Reading an Antibody Interface, One Substitution at a Time

The target is a STAS/SEC14 domain-containing protein from Adhaeribacter; the chain shown may be one domain of it. The binder is an antibody Fv, a heavy and a light variable domain.

Target sequence: MILPETPDFFQIAYDTQTQIAELHWDRYTGSETFRDNYRMLAQFMKSHHLNCALINVRERGEVPYSDQAWLCQEVFPELITQTRKTVKLAYVINEIHFYALQSESPSGQMETYGDLLKMRFFLDEAAARQWLKAI
Starting binder, the first baseline: VH: EVQLVESGGGLVQPGGSLRLSCAASGLTSGISIERWVRQAPGKGLEWVSLIEPNGETHYADSVKGRFIISRHNSKNILYLQMNSLRAEDTAVYFCARYDILEPKRVWGQGTAVTVSA VL: DIQLTQSPSFLSASVGDRVTITCRASQGIDNYLAWYQQKPGRAPKLLIYAASYLESGVPSRFSGSGSGTVFTLTISSLQPEDFATYYCQQKYNFPLTFGQGTKLEIK

Here is the predicted structure of the unmutated complex.
Amino acid sequence: MILPETPDFFQIAYDTQTQIAELHWDRYTGSETFRDNYRMLAQFMKSHHLNCALINVRERGEVPYSDQAWLCQEVFPELITQTRKTVKLAYVINEIHFYALQSESPSGQMETYGDLLKMRFFLDEAAARQWLKAI
Amino acid sequence: EVQLVESGGGLVQPGGSLRLSCAASGLTSGISIERWVRQAPGKGLEWVSLIEPNGETHYADSVKGRFIISRHNSKNILYLQMNSLRAEDTAVYFCARYDILEPKRVWGQGTAVTVSA
Amino acid sequence: DIQLTQSPSFLSASVGDRVTITCRASQGIDNYLAWYQQKPGRAPKLLIYAASYLESGVPSRFSGSGSGTVFTLTISSLQPEDFATYYCQQKYNFPLTFGQGTKLEIK
């Protein structure tokens, strides 16, 4: 049996050497798919005992506020409760998003939920992986 | 979409206190950078304070030690506690919000604070 | 603190004119510079962020350029709705200071 593939716009991978879940997401295709994708990421991380994810959304496009609110309310707390370690999420984003975010906070402090979940934004995957591997 | 409404402005004597509120209506991502900017009558814009998603706060030197920025995450309300008010604090105070997961910038319409004897 | 000085402080121009406003920083701020438009009695409106990126919904006649210490806002062909006060703001380091403003008036 072959699992359904979404090779053009959604992939989850895992490197046993780095212990990082890697999500690549090239298109927003609606609210239900968005939420299923994050549920899939959360379950994948639970199954493999991962606390670090690289989430590449450079090409995904805009997401409605209701889906982002759902993510913060439902997925992030689940990620926090399924591990004893700090959850680290590295988002790889496009230049427009990155410079918009940069223009709002020069400190770059992106820690959320206290010490339980840390989130940071990057222009490239190499920098993201480096941050995820640190400490 | 998201709208911001400031309240709590008014007339107060020097040395008094006021608390400004900025309520967000509509759905929000829950992770935001929020700030206060003020404008004295006939003058330019002045940055006052900012609070980051992790709760870290920053202040202009002119208000540090007297003003306290805070927020109630579950109610989506941003506050500015203004203590030991001075005549030079007279201004319209604007709140602004930036949601970091979906980059949207929103400003309130402002609330007026007048500090005079 | 990083000081921003705008020039000119006042500008008188006609509909259809091309105008340029300059913002100078007291130290290097890379591209951490925003431009705002403000009309009387209204909140500021962001036009340009990161020196040259146009905010969504802002007309393409607005453009920004510069890096380091000198930045410009250009309006290629003035429209009646562009008569306002314009501010730069640096976002490089706290406190996040504004320039003193440039009032653009109809001639």

Residues prefixed H: (heavy chain) or L: (light chain) belong to the binder, and all others to the target. Numbering runs sequentially along each chain. All structures here are computed, and every effect on binding is likewise a computational call, based on how a structure prediction model scored the interface; nothing was measured.

What does the site offer? Two helical stretches supply much of it, one around Tyr65 to Phe76 and one from Glu95 to Glu104. Tyr91, Met119 and Phe121, on strands, join Cys72 and Phe76 in a greasy patch. Loops add Glu62 to Pro64 on one side and Ser105 to Tyr113 on the other. The surface thus mixes oily side chains with acidic ones, notably Glu62, Glu95, Glu104 and Glu111. In each mutant below, the substitutions are made on the baseline, the best design so far.

1. Problem: Comment on whether H:Ile31Pro, H:Glu102Val and L:Lys91His, made together, favour or disfavour binding to the target. Solution: Together they are predicted to favour binding, and this mutant becomes the baseline. In CDR-H1, H:Ile31 touches Cys72, Phe76 and Thr112, while proline keeps only Thr112. In CDR-L3, L:Lys91 has a salt bridge with Glu104 and a hydrogen bond to the backbone of Ser103; histidine merely rests against Ser103. In CDR-H3, H:Glu102 sits close to Glu62, acid beside acid. Valine there lies against Tyr65 and Gln68 and pairs backbone to backbone with Val63. Relief of that like-charge clash may contribute, but the three changes came together and none can be credited alone.

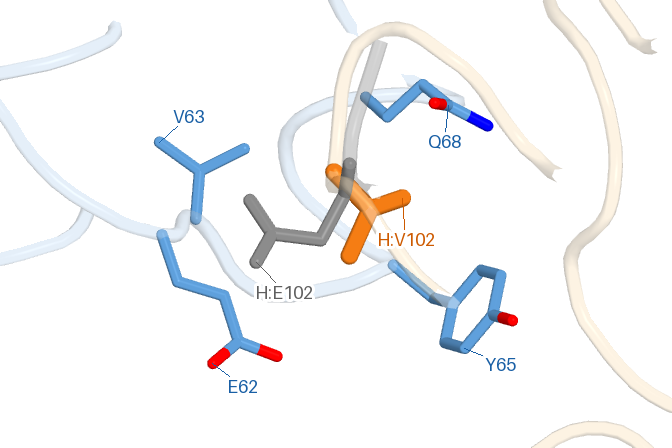
H:Glu102Val in close-up, with the old side chain in gray, the new one in orange and the target's Glu62, Val63, Tyr65 and Gln68 in blue. The close-ups each come from a single predicted structure, whose polar contacts are dashed; only those that persist from model to model count as bonds in the text.

2. Problem: Thinking about H:Leu101Tyr for the binder. Worth it? Solution: Probably not; binding is predicted to fall, and the baseline stays. H:Leu101, in CDR-H3, lies against Gln68, Phe76, Tyr91, Met119 and Phe121. Tyrosine keeps Gln68, Phe76 and Met119 and adds Cys72, but loses Tyr91 and Phe121. Elsewhere, H:Pro53 leaves Met110, and the backbone pairing of H:Val102 with Val63 disappears. The likely reason is size: a bulkier side chain seems to fit this greasy patch less well than leucine.

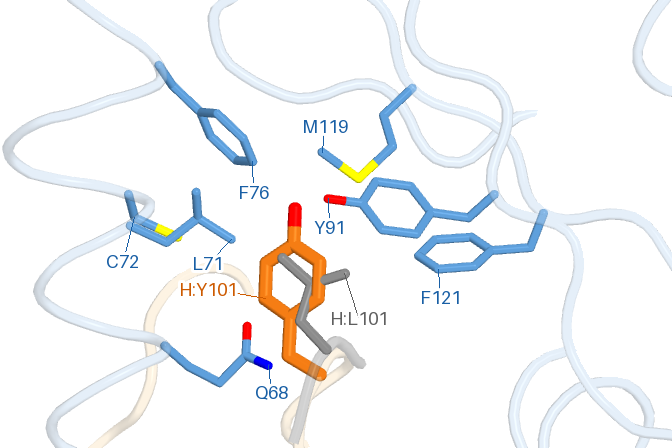
H:Leu101Tyr beside the target's Gln68, Leu71, Cys72, Phe76, Tyr91, Met119 and Phe121.

3. Problem: Were the binder to carry L:Tyr32Arg, how would it fare against the target relative to the baseline? Solution: Likely better, by prediction, so arginine is carried forward. The position is in CDR-L1, facing Gln102. Tyrosine lies against Gln102, and so does arginine. What changes is the chemistry, from an aromatic ring to a long, positively charged chain. Yet the contacts are the same before and after, so they do not explain the gain.

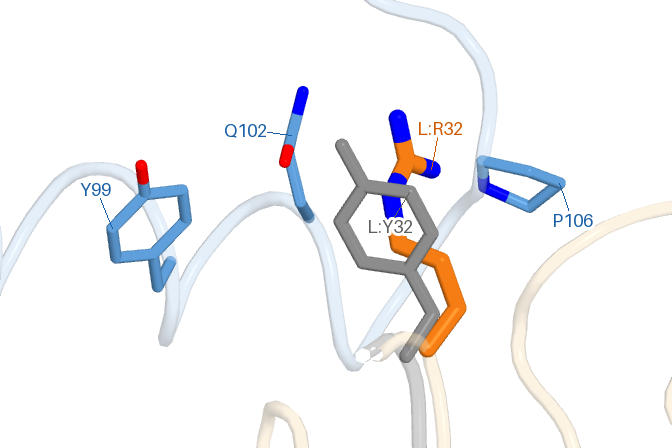
L:Tyr32Arg beside the target's Tyr99, Gln102 and Pro106.

4. Problem: True or false: with H:Pro103Asn, the binder no longer binds the target as well as the baseline. Solution: False; it is predicted to bind better, and asparagine joins the baseline. This CDR-H3 residue touches His97 both before and after. The differences lie next door: H:Lys104 gains a salt bridge with Glu62, while H:Val102 loses its backbone pairing with Val63. The new pairing of opposite charges may be what outweighs the lost hydrogen bonding.

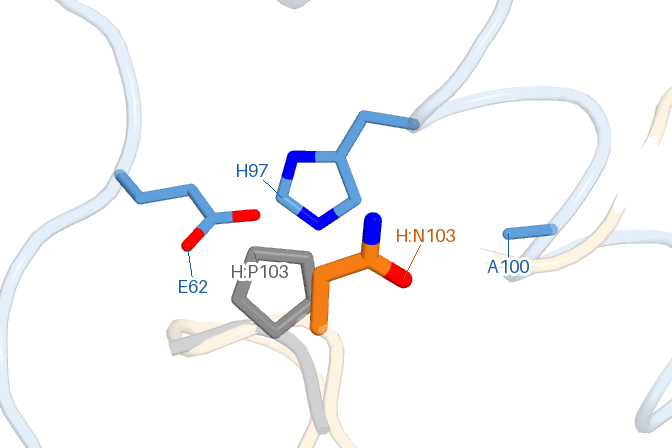
H:Pro103Asn beside the target's Glu62, His97 and Ala100.

5. Problem: Is H:Ser29Leu tolerated without loss of affinity? Solution: Yes, tolerated, with predicted affinity about unchanged; the baseline keeps serine. In CDR-H1, H:Ser29 touches Ala69. Leucine keeps that contact, adds Gln73 and makes a hydrogen bond to Gln68 through its own backbone. Meanwhile the backbone hydrogen bond to Gln68 passes from H:Leu101 to its neighbour H:Val102. Gains and losses may simply offset one another.

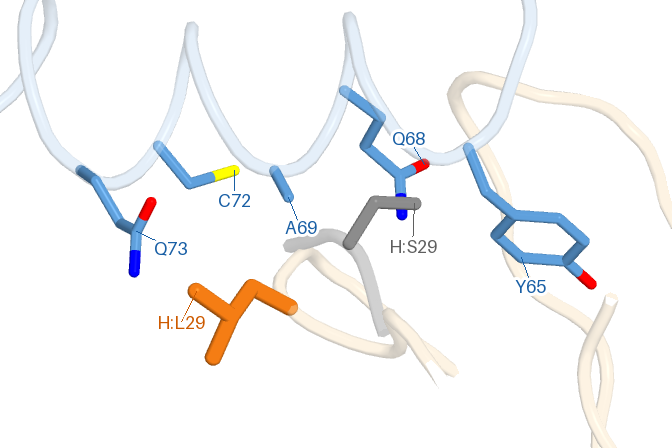
H:Ser29Leu beside the target's Tyr65, Gln68, Ala69, Cys72 and Gln73.

6. Problem: Comment on whether L:Arg32Lys favours or disfavours binding to the target. Solution: It does neither, by prediction; the result is about level and the baseline keeps arginine. In the current baseline, L:Arg32 both hydrogen-bonds to Gln102 and lies against it. Lysine keeps the hydrogen bond but not the broader contact, and L:Ala50 no longer touches Tyr99. A plausible reading is that either long, positively charged side chain can serve here.

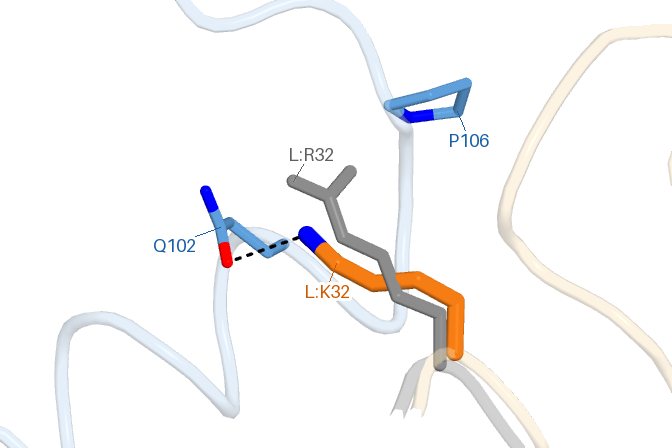
L:Arg32Lys beside the target's Gln102 and Pro106.

7. Problem: Thinking about H:Asp99Gly, H:Arg105Gln and L:Phe94Ile, all at once, for the binder. Worth it? Solution: Probably not; a large fall in binding is predicted, and the baseline stays. In CDR-H3, H:Asp99 hydrogen-bonds to Tyr65 and touches it; glycine has no steady contact with the target. H:Arg105 has a salt bridge with Glu104 and hydrogen bonds to Ser103 and the backbone of Ala100; glutamine keeps one hydrogen bond, to Glu104. In CDR-L3, phenylalanine and isoleucine both rest on Pro106. The salt bridge between H:Lys104 and Glu62 is lost too. Losing charged and polar partners probably hurts, though this mutant cannot divide the blame.

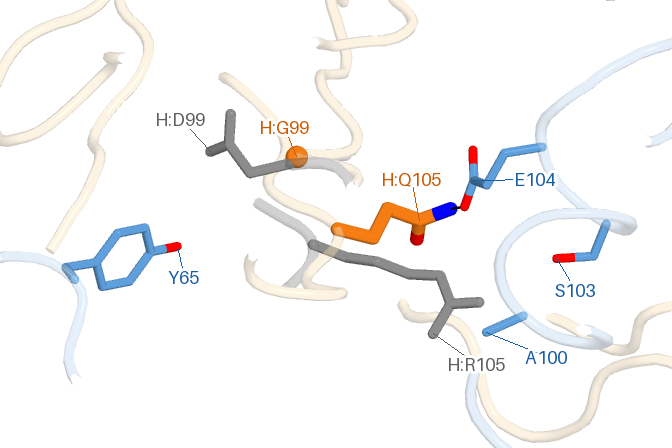
H:Arg105Gln and H:Asp99Gly beside the target's Tyr65, Ala100, Ser103 and Glu104.

8. Problem: Were the binder to carry L:Phe94Ile alone, how would it fare against the target relative to the baseline? Solution: Likely about on par, by prediction, so phenylalanine stays. Isoleucine still covers Pro106. H:Ile33 gains contact with Ser105, while L:Tyr49 loses Ser103. It seems that any greasy side chain of fair size can cover this proline. The comparison also sheds light on the previous mutant, whose large predicted loss more likely lies with H:Asp99Gly, H:Arg105Gln or both.

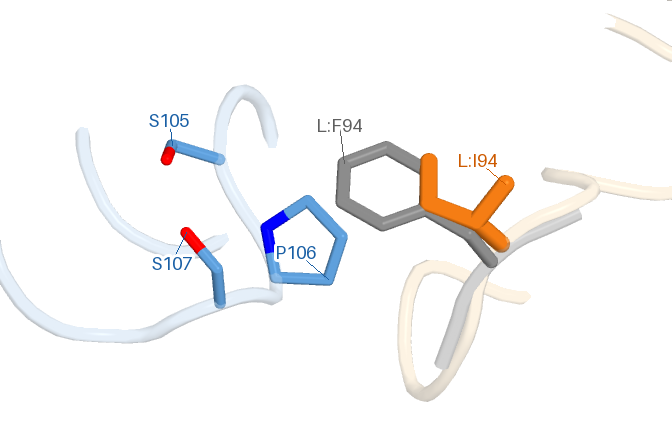
L:Phe94Ile beside the target's Ser105, Pro106 and Ser107.

9. Problem: True or false: with L:Tyr92Trp, the binder no longer binds the target as well as the baseline. Solution: False; it is predicted to bind about equally well, and the baseline is unchanged. This CDR-L3 residue sits at the rim, where tyrosine only grazes Pro106. Tryptophan, though larger, only grazes it as well. Away from the change, H:Leu101 loses contact with Met119. A residue with so little contact probably has little to contribute.

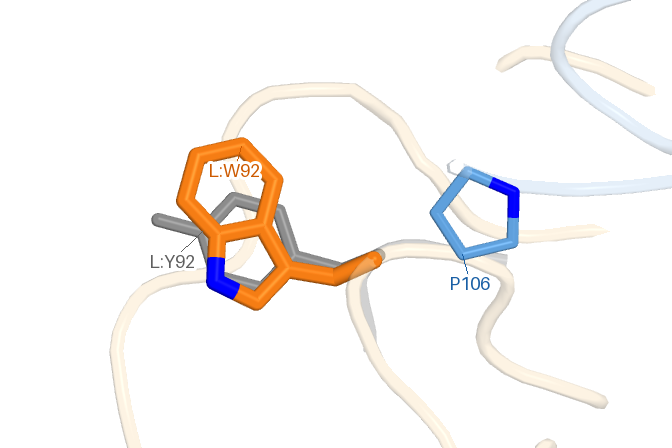
L:Tyr92Trp beside the target's Pro106.

10. Problem: Is H:Leu50Ile tolerated without loss of affinity? Solution: Yes, with predicted affinity about the same; leucine remains in the baseline. The residue is in CDR-H2, with only faint contact to Glu104 and Ser105, and isoleucine meets the same two residues just as faintly. The two side chains are equal in size and equally greasy, which probably explains why so little changes.

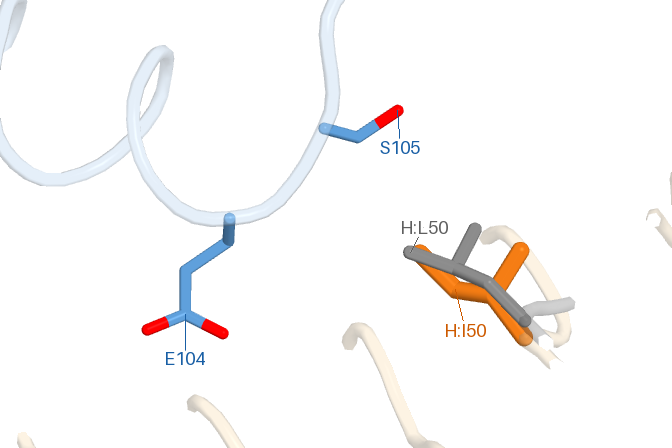
H:Leu50Ile beside the target's Glu104 and Ser105.

11. Problem: Comment on whether H:Pro53Ala, H:Val102Phe and L:Phe94Tyr, made together, favour or disfavour binding to the target. Solution: They are predicted to disfavour it, and the baseline stands. In CDR-H2, H:Pro53 rests on Met110 and Thr112, where alanine has only a light touch on Met110 and Glu111. In CDR-H3, phenylalanine meets the same Tyr65 and Gln68 as valine did. In CDR-L3, tyrosine still covers Pro106. Elsewhere, H:Pro31 leaves Thr112, H:Ile33 leaves Met110 and H:Leu101 leaves Gln68, while H:Tyr98 gains a hydrogen bond to the backbone of Leu101. The extra bulk at H:102 may disturb its neighbours, but the three changes are not separated here.

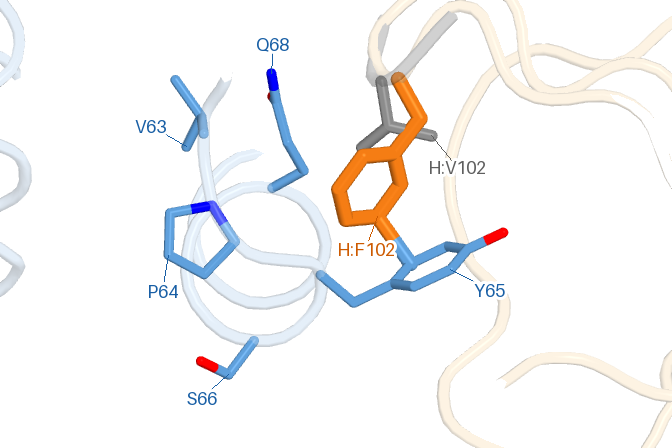
H:Val102Phe beside the target's Val63, Pro64, Tyr65, Ser66 and Gln68.

12. Problem: Thinking about H:Leu50Met, H:Leu101Phe and H:Arg105Leu, as a set, for the binder. Worth it? Solution: Probably not; binding is predicted to fall, and the baseline is kept. H:Met50 has only a faint contact with Glu104, much as leucine did. H:Phe101 covers the whole greasy patch, Cys72 included, but the backbone hydrogen bond to Gln68 is gone. H:Leu105 loses the salt bridge with Glu104 and the hydrogen bonds to Ser103 and the backbone of Ala100. The salt bridge from H:Lys104 to Glu62 goes as well. Leucine cannot answer the charge of Glu104, which is a likely part of the cost, though not a proven one.

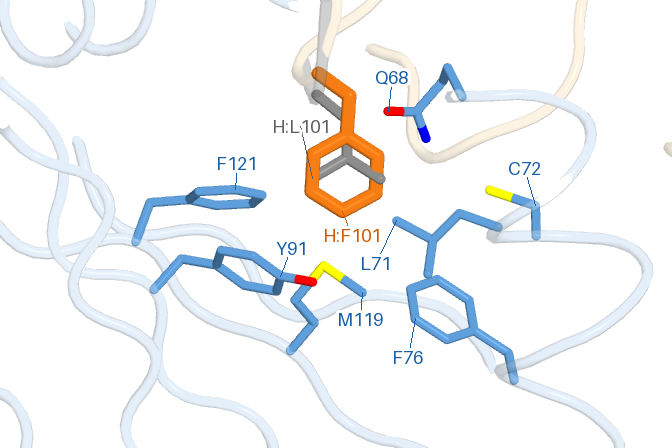
H:Leu101Phe beside the target's Gln68, Leu71, Cys72, Phe76, Tyr91, Met119 and Phe121.

13. Problem: Were the binder to carry H:Gly30Ile, how would it fare against the target relative to the baseline? Solution: Likely worse, by prediction, so glycine stays. This one is instructive, because contacts are gained. H:Gly30, in CDR-H1, only brushes Cys72 and Tyr113; isoleucine settles against both, and against Phe76 and Thr112. But the neighbours shift: H:Leu27 trades Ser66 for Tyr65, H:Thr28 picks up Gln68 and Cys72, H:Ser29 loses Ala69 and H:Pro31 loses Thr112. The added bulk probably disturbs a loop that already suits the surface.

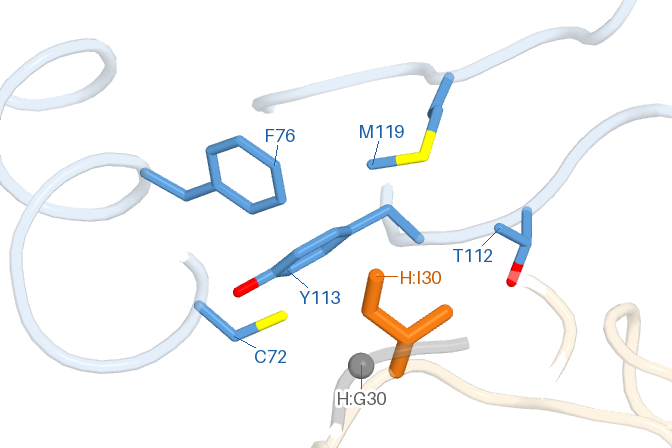
H:Gly30Ile beside the target's Cys72, Phe76, Thr112, Tyr113 and Met119.

14. Problem: True or false: with H:Asn103Gln, L:Tyr49Ile and L:His91Ile together, the binder no longer binds the target as well as the baseline. Solution: True; it is predicted to bind far less well, and the baseline stays. H:Gln103 still touches His97 and even gains a hydrogen bond to it. L:Ile91 touches Gln102, Ser103 and Ser105, where histidine touched Ser103 alone. L:Tyr49, a framework residue, loses its hydrogen bond to the backbone of Ile96, though isoleucine keeps Tyr99, Ala100 and Ser103. H:Pro31 and H:Ile33 also lose their contacts with Thr112 and Met110. Isoleucine has no hydroxyl to replace tyrosine's, so that lost bond is a suspect, but the changes remain entangled.

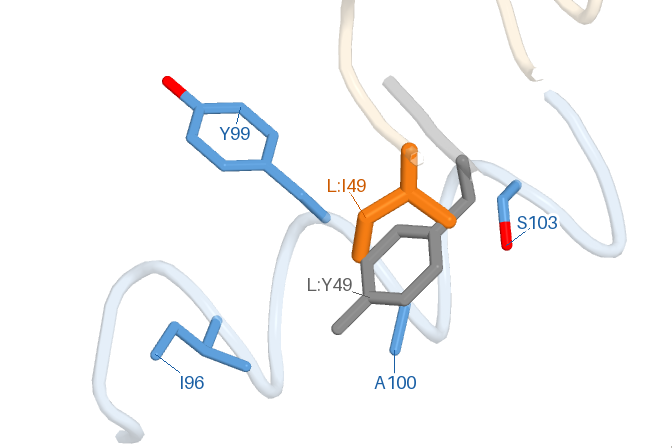
L:Tyr49Ile beside the target's Ile96, Tyr99, Ala100 and Ser103.

15. Problem: Are H:Pro53Ala, L:Asn93Ser and L:Phe94Trp, taken together, tolerated without loss of affinity? Solution: Yes, with predicted affinity about unchanged; the baseline is not replaced. H:Ala53 gives up Met110 and Thr112 and only skims Glu111. L:Asn93 and its replacement serine both do little more than graze Pro106. L:Trp94 covers Pro106 and adds Ser105. Contacts from H:Ser29 to Ala69 and H:Leu101 to Met119 are lost. The larger aromatic ring at L:94 may make up for what alanine gives away, though the set does not prove it.

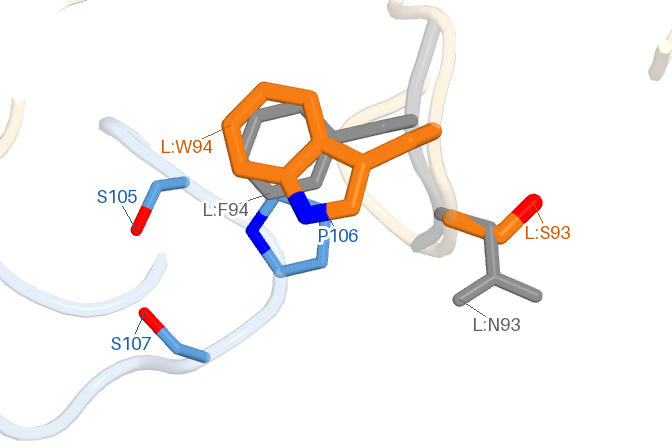
L:Phe94Trp and L:Asn93Ser beside the target's Ser105, Pro106 and Ser107.

16. Problem: Comment on whether L:Tyr92Val favours or disfavours binding to the target. Solution: It does neither, by prediction, and tyrosine stays. Valine grazes Pro106 as faintly as tyrosine does, and the one other change is that H:Ile33 no longer touches Met110. Tryptophan gave the same verdict here, so neither size nor an aromatic ring seems to matter much at this spot.

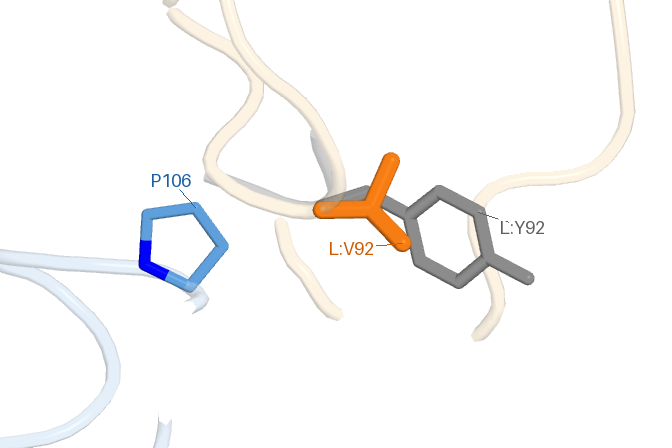
L:Tyr92Val beside the target's Pro106.

The best design overall is therefore the baseline reached with H:Pro103Asn. It carries H:Ile31Pro, H:Glu102Val, L:Lys91His, L:Tyr32Arg and H:Pro103Asn, and is predicted to bind far better than the starting binder.

Final binder: VH: EVQLVESGGGLVQPGGSLRLSCAASGLTSGPSIERWVRQAPGKGLEWVSLIEPNGETHYADSVKGRFIISRHNSKNILYLQMNSLRAEDTAVYFCARYDILVNKRVWGQGTAVTVSA VL: DIQLTQSPSFLSASVGDRVTITCRASQGIDNRLAWYQQKPGRAPKLLIYAASYLESGVPSRFSGSGSGTVFTLTISSLQPEDFATYYCQQHYNFPLTFGQGTKLEIK

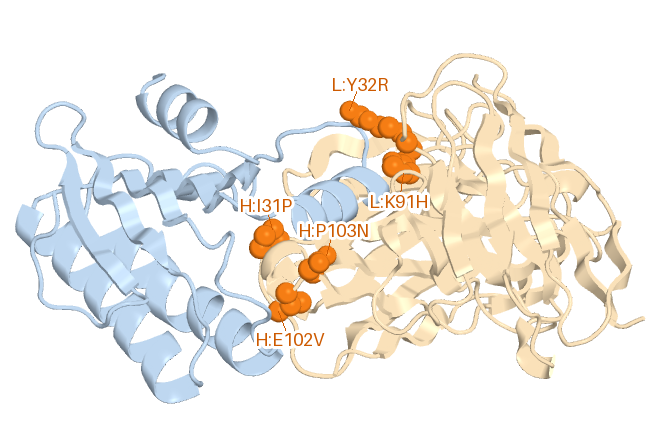
The whole final complex, with the target in pale blue, the binder in pale orange and the side chains that differ from the start shown as orange spheres.

What, then, does this target want from a binder? The predictions favor a CDR-H3 that carries the centre of the interface. At H:101 they favor leucine against the greasy patch of Phe76, Tyr91, Met119 and Phe121: tyrosine alone lowers predicted binding, and phenylalanine appears only in a losing set. At H:105 they favor arginine, which answers Glu104; both mutants without it fall, though other changes came along. H:Asp99, bonded to Tyr65, looks worth keeping, with the same caution. Beside Glu62, a small greasy valine at H:102 appears in the better design and an acid in the weaker one, while asparagine at H:103 is favored over proline.

On the light chain, a long, positively charged residue suits L:32, near Gln102. L:94 wants a greasy or aromatic cover for Pro106, and isoleucine serves as well as phenylalanine. L:Tyr49 is probably best left alone. H:50 and L:92 accept similar or even quite different side chains with little predicted effect, so they offer freedom rather than gain.

What should be avoided? The predictions speak against bulk at H:30, even when it adds contacts, and against oversized side chains at H:101. They also give reason for caution about placing an acid near Glu62 or stripping away the partners of Glu104.